# Nanobody mutants against a Streptosporangiales anti-sigma factor antagonist

The target, an anti-sigma factor antagonist from Streptosporangiales: MPMTTDESTYELPGGGTPDWLTVRVEERDGHAVVRLDGELDLLTRPLLSAACDDLLSRGVRRIVIDATGLSFSDCAGLSALLGVRREAWRRGGSLVLTGVHGMPARLLAITGAAATLLPAETTGPAQAVGE

The starting nanobody, numbered sequentially: ELQLVESGGGLVQAGGSLTVSCAASGDVSHITGMGWSRQAPGKERELVAEIHRNGGADYADTVKGRFTISRDNAKNTLYLQMNSLKPEDTAMYYCAAEDRAPGGPGYMHWGQGTQVTVSG

A model of the two together, with the target as the first chain:
Amino acid sequence: MPMTTDESTYELPGGGTPDWLTVRVEERDGHAVVRLDGELDLLTRPLLSAACDDLLSRGVRRIVIDATGLSFSDCAGLSALLGVRREAWRRGGSLVLTGVHGMPARLLAITGAAATLLPAETTGPAQAVGE
Amino acid sequence: ELQLVESGGGLVQAGGSLTVSCAASGDVSHITGMGWSRQAPGKERELVAEIHRNGGADYADTVKGRFTISRDNAKNTLYLQMNSLKPEDTAMYYCAAEDRAPGGPGYMHWGQGTQVTVSG
């Protein structure tokens, strides 16, 4: 079954989740992509945490969080991102954040969390080192 | 091609101190974080400490205040200074490095481990 088109919206067991964050999960060959759409804050962060914990519990060890649709995060949202990354590490896996922009990107920069969450930078615009 | 080699383990009395080290060699260009995990017989592997590219460090609650992680970037060597050691710190200690090359998921590299045994 092709895996790159099988994306599903994650919902917490028991329901009752706020509607201003959508978390979509797609498992690909060798990793999972967790797409964030909306706002990550104290009320919505359980969606992110549960989706990532579910993946890790099922043996997924390589997670990409795609934040292209992430329009807002506060310190509670940042704490959730750092928490899921720590849990991935604890279980021997890796988690990377990509596509972050705007205010969430500024929050990562100010707090120094970019070093923890973002991919390694290329060595400059003249080098395409994604080997 | 990245290689991680731990050293410095051994037998130490409760209350004592020990430093373990991890030499990294090979392709380190995409390593974004390094750390130490430990595993005692019959237990799950536990994250002990990690140090990020910007020098920030995080610790498990069970070792906070007793262990210090540090890194010598010129030598690509990671250290874990362990003070006030307790018998429950007895474990195989593994060096870990997270490779987050651009354009894809990351993955973890592990060393072979170095044994720390705390008696008393």

Every structure and binding effect described here was computed, not measured.

## 1. E98Q and R100E

The E98Q/R100E mutant was predicted to be a far worse binder than the starting sequence, which remained the parent. In CDR3, E98 had formed a salt bridge with target R85, while R100 hydrogen-bonded to the target backbone from A115 to L118. Glutamine lacks the charge for that bridge, and glutamate cannot donate to backbone carbonyls. The mutant had no reliable pose to show which mattered.

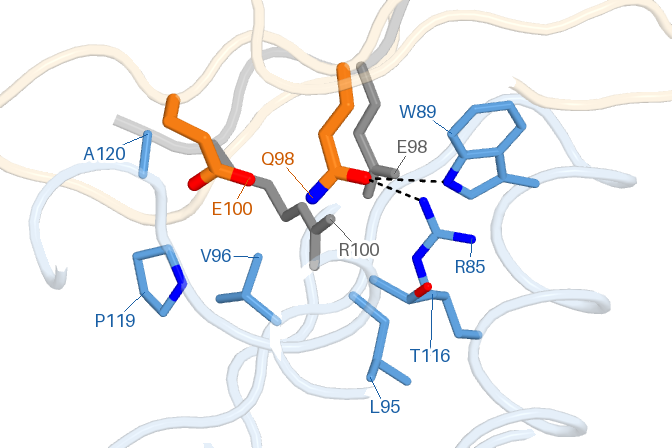
R100E and E98Q near target R85, W89 and T116, with old side chains gray, new ones orange and target residues blue. The close-ups each come from a single predicted structure, whose polar contacts are dashed; the text goes by what most predictions agree on, which may be fewer bonds.

## 2. H30Y and M108L

H30Y and M108L on the binder sent predicted binding up, and both joined the parent sequence. Y30 in CDR1 still rested against target A120, and L108 in CDR3 still covered target W89, G92 and G93. Binder E98 gained a hydrogen bond to target W89, while binder P102 left target A120. Leucine, less flexible than methionine, may have been cheaper to hold in place, but neither mutation was tested alone.

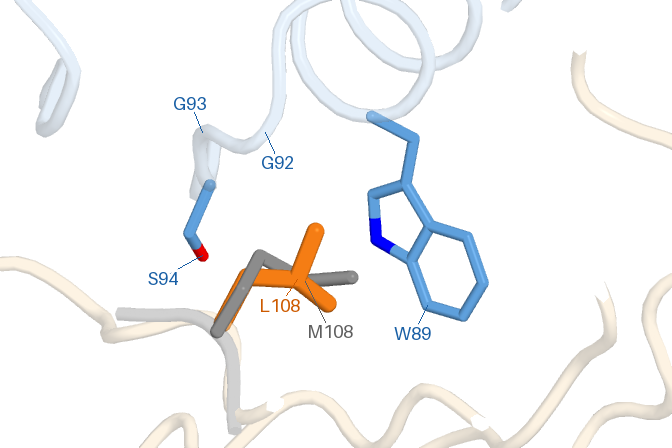
M108L beside target W89, G92, G93 and S94.

## 3. Y30I and R100F

Following Y30I and R100F, the nanobody was expected to bind much less tightly, and both were dropped. Y30 had touched target A120, and R100 had reached the backbone around target T116. No dependable pose emerged, but a rigid, nonpolar ring plausibly fitted poorly against those polar backbone groups.

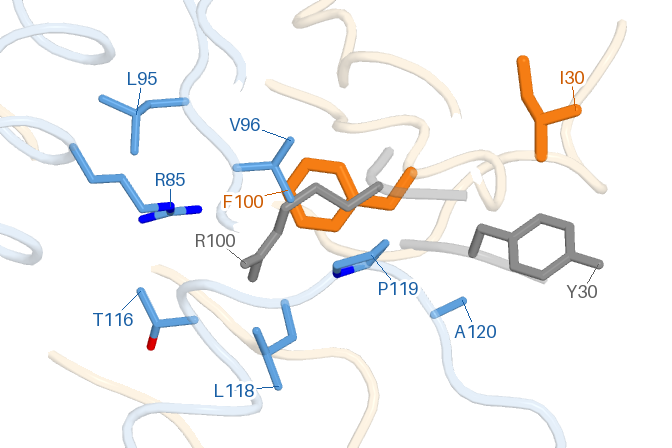
R100F and Y30I near target R85, T116, L118 and A120.

## 4. D99L and G104I

The D99L/G104I mutant was modelled as a far worse binder than the parent sequence and was discarded. In CDR3, D99 had no lasting target contact, and G104 only grazed target V64 and V96. Neither replacement found a partner, while binder Y30 lost target A120 and framework E44 lost its salt bridge to target R90. That suggested an indirect effect through loop shape.

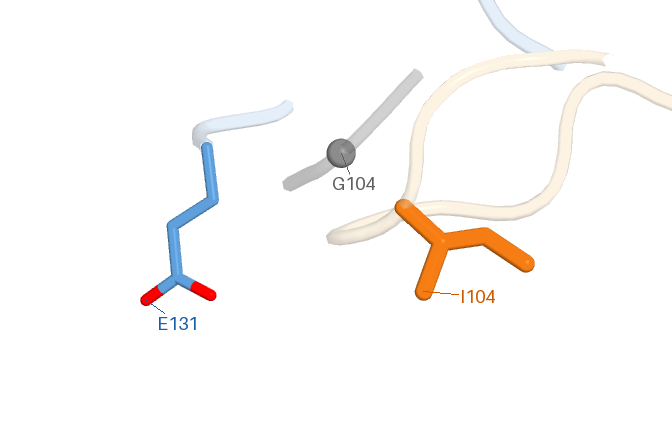
G104I shown with target E131.

## 5. G33S and R100G

G33S with R100G raised predicted binding, and both were carried forward. In CDR1, G33 had only brushed target W89; serine sat against it and hydrogen-bonded to target R85. G100 gave up the arginine's contacts but kept the backbone hydrogen bond to target A120. Binder H52 and R53 gained contact with target A115, and R53 bonded to the backbone of target L118. Removing a positive charge beside target R85 may have helped offset the lost bonds.

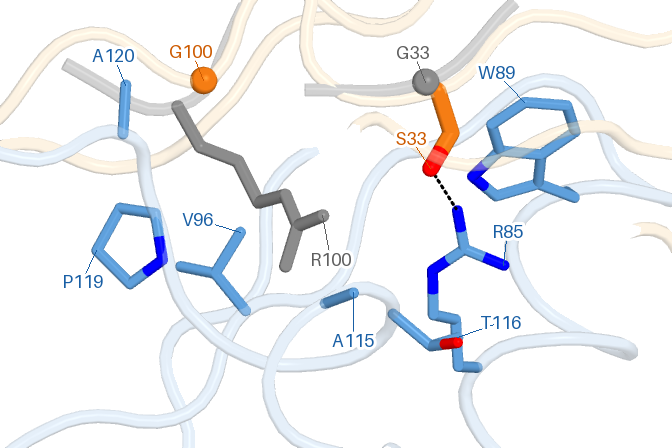
R100G and G33S near target R85, W89, A115 and A120.

## 6. T32I and R53S

After T32I and R53S, the nanobody was predicted to bind far more weakly, so the parent sequence stood. T32 had lain against target P119 and A120, while R53 in CDR2 bonded to the backbone of target L118 and P119. Serine was probably too short to do likewise, though the mutant could not be placed reliably.

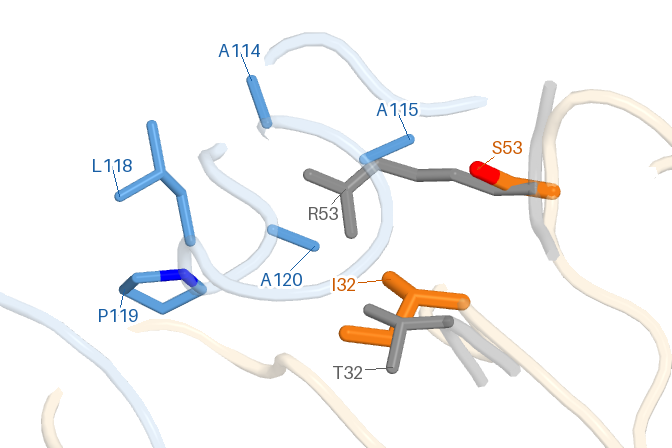
R53S and T32I near target A115, L118, P119 and A120.

## 7. R53I and G106Y

The R53I/G106Y mutant came out as a much poorer predicted binder and was set aside. Isoleucine cannot supply arginine's side-chain hydrogen bonds. G106 had bonded to target R62 through its backbone, in a geometry that tyrosine might have disturbed. Without a trustworthy pose, both explanations remained inferences.

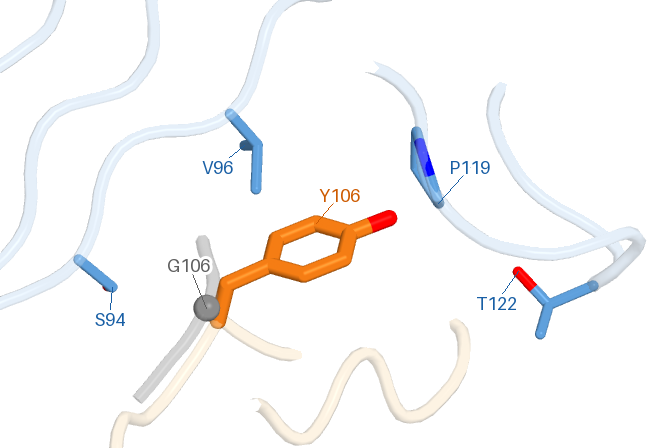
G106Y near target S94, V96, P119 and T122.

## 8. H52F and G106D

H52F and G106D took predicted binding sharply down, and neither was kept. H52 in CDR2 had contacted target A115 and hydrogen-bonded to target T116, a bond that phenylalanine's ring cannot make. Aspartate could in principle pair with target R62, but it also restricts the backbone more than glycine. The bound arrangement was left unresolved.

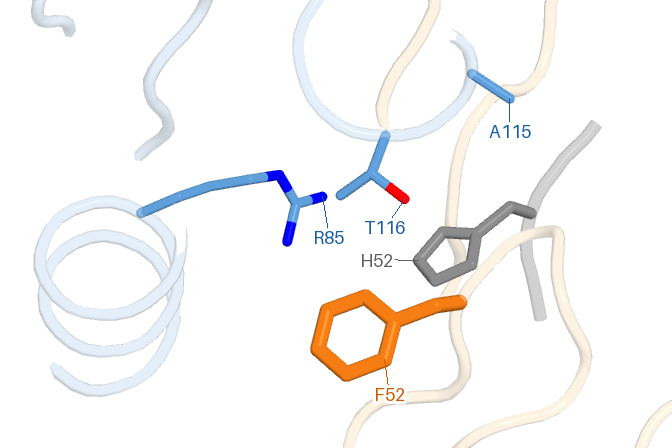
H52F beside target R85, A115 and T116.

## 9. S33Y and G100Y

With S33Y and G100Y, the nanobody was expected to hold the target far less tightly, leaving the parent sequence unchanged. S33 had nestled against target R85 and W89, and G100 had met target A120 backbone to backbone. Two large rings probably overcrowded this region, although no convincing pose was available to check.

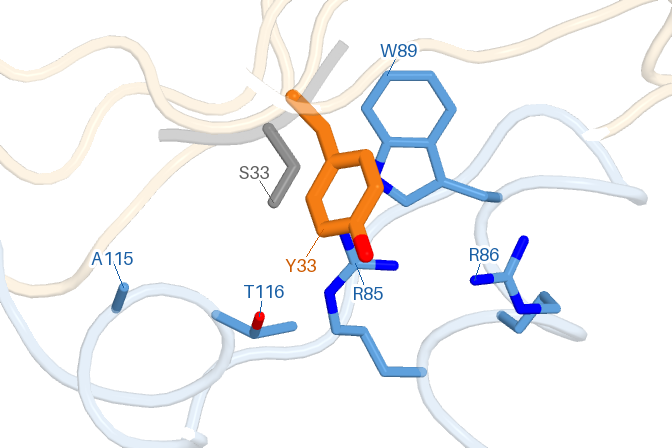
S33Y near target R85, R86, W89 and T116.

## 10. H52Y and E98Q

The H52Y/E98Q mutant was computed to be a far worse binder and went no further. Glutamine removed the charge that had paired with target R85, and tyrosine put a larger ring where histidine had met target A115 and T116. Either could have hurt, and the pose was too uncertain to say more.

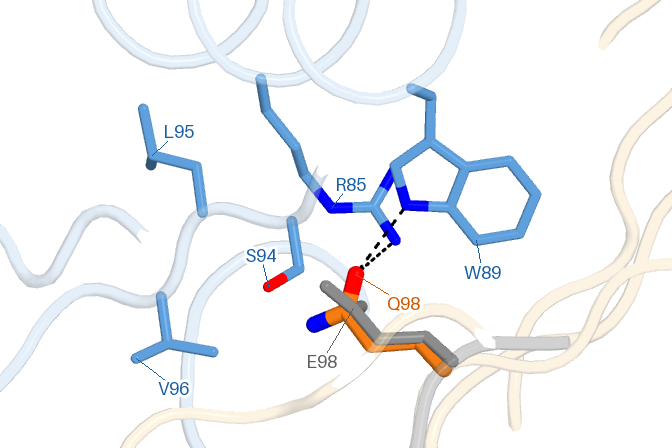
E98Q near target R85, W89 and S94.

## 11. G103Y and P105N

G103Y and P105N lowered predicted binding steeply, and both were discarded. G103 had no stable target contact, whereas P105 had leaned on target H31 and R62. Glycine and proline both shape turns, so CDR3 may have lost its preferred conformation. No clear bound structure resulted.

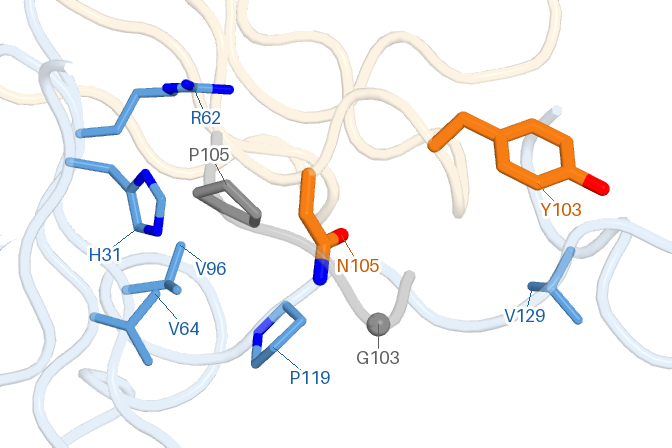
P105N and G103Y near target H31, R62, V64 and P119.

## 12. H52S and G100A

Following H52S and G100A, the nanobody was predicted to bind more tightly, and this mutant became the parent sequence. S52 kept contact with target A115 but released target T116. A100 retained the backbone bond to target A120 and added contact with target P119. Elsewhere, binder D58 gained a salt bridge to target R86, and binder P105 picked up target V64. Small side chains may have let the surfaces settle together better, though the two contributions could not be separated.

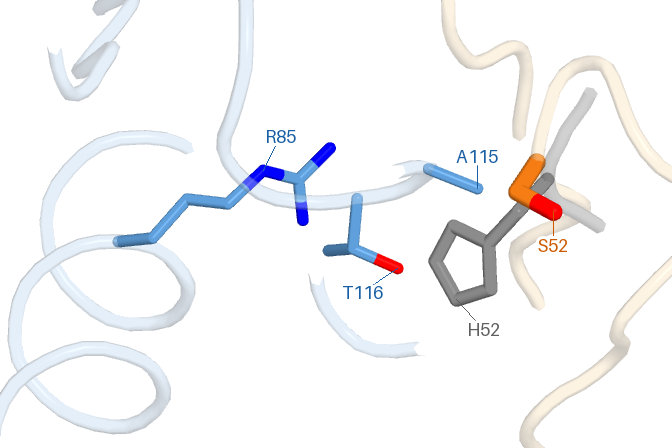
H52S beside target R85, A115 and T116.

## 13. R53Y and G103M

The R53Y/G103M mutant was a far worse predicted binder and was dropped. Tyrosine probably could not reproduce arginine's bonds to the backbone of target L118 and P119. Methionine added bulk where G103 had only skimmed target T98 and P119. Again, the binder's placement was uncertain.

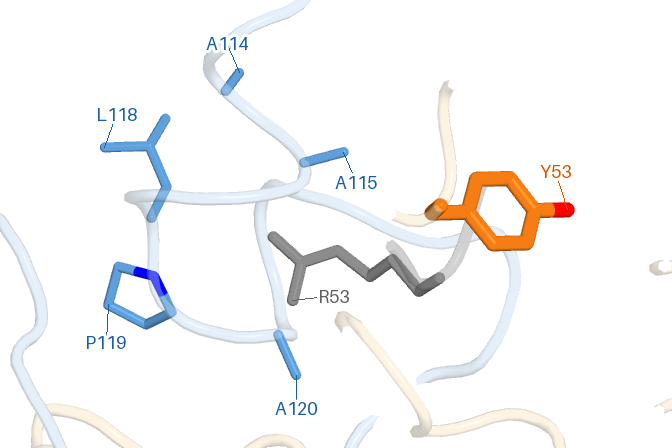
R53Y near target A115, L118 and P119.

## 14. S33D and G35A

S33D and G35A moved predicted binding down, so the parent sequence stayed. D33 replaced serine's hydrogen bond to target R85 with a salt bridge and also reached target T116, while A35 made firmer contact with target W89. These gains did not explain the decline. One possibility was the cost of burying another acid near binder E50 and E98, which already paired with that arginine.

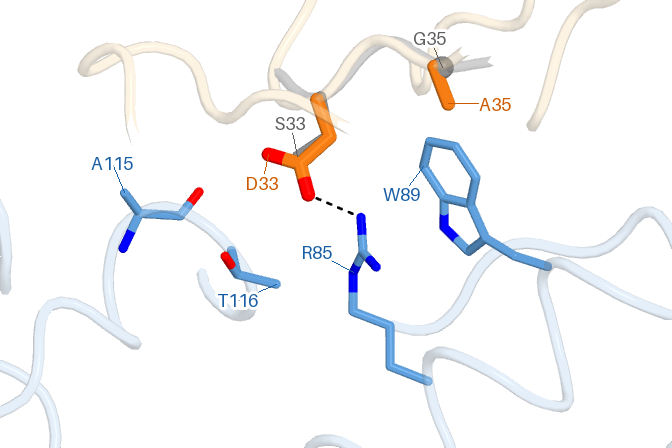
S33D and G35A near target R85, W89 and T116.

## 15. P102R and Y107T

After P102R and Y107T, the nanobody was expected to bind much more loosely, and neither was retained. P102 had rested on target A120 and T122; R102 instead made a backbone hydrogen bond to target R62. T107 lost tyrosine's contact with that arginine. Binder Y30 and R53 also let go of target L118 to A120, suggesting a shifted binding arrangement.

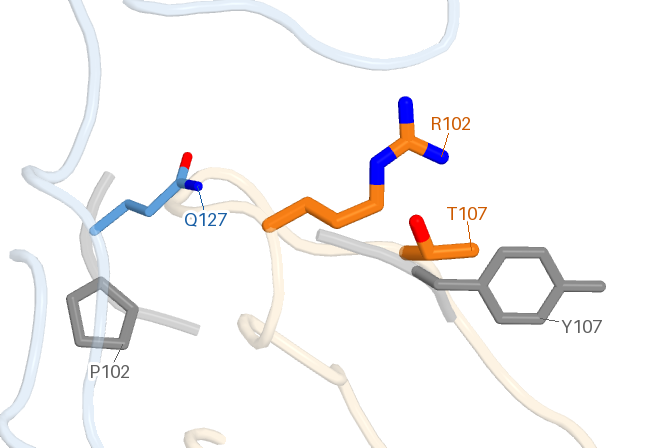
P102R and Y107T with target Q127, the old binder overlaid on the new pose.

## 16. E98Q and P102L

The E98Q/P102L mutant was modelled as a far worse binder and was not kept. Q98 still touched target W89 and S94, but lost its hydrogen bonds to them and the salt bridge to target R85. L102 traded target A120 and T122 for P119, and binder P105 slipped off target V64. The missing charge, a reshaped loop or both could have been responsible.

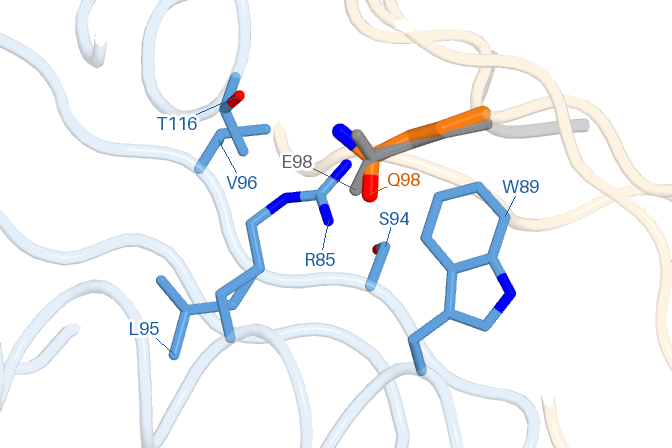
E98Q near target R85, W89, S94 and T116.

## The best design and what the predictions favored

The best design was mutant 12, carrying H30Y, G33S, H52S, R100A and M108L relative to the start, and it was predicted to bind far better than that sequence.

Its sequence: ELQLVESGGGLVQAGGSLTVSCAASGDVSYITSMGWSRQAPGKERELVAEISRNGGADYADTVKGRFTISRDNAKNTLYLQMNSLKPEDTAMYYCAAEDAAPGGPGYLHWGQGTQVTVSG

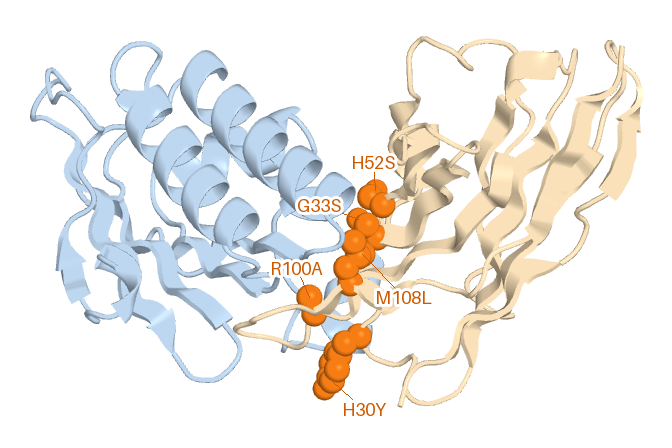
The whole complex, with the target pale blue, the binder pale orange and side chains that differ from the start as orange spheres.

The predictions favored acids at binder E98, E50, D58 and E44, facing target R85, R86 and R90. Around target W89, they favored a small polar side chain at binder position 33 and a hydrophobic one at 108. Along target A115 to A120, the preferred combination was small residues at binder 52 and 100, tyrosine at 30, and arginine at 53 bonding to the target backbone. In CDR3, P102 lay against target A120 and T122, while P105, G106 and Y107 held target R62.

The changes to avoid were neutralizing binder E98, replacing R53, putting large rings at 33, 52 or 100, and substituting the prolines and glycines from 102 to 106. Because mutations always came in pairs, these were inferences, strongest where a position recurred. Extra contacts alone, even a salt bridge, did not guarantee better predicted binding.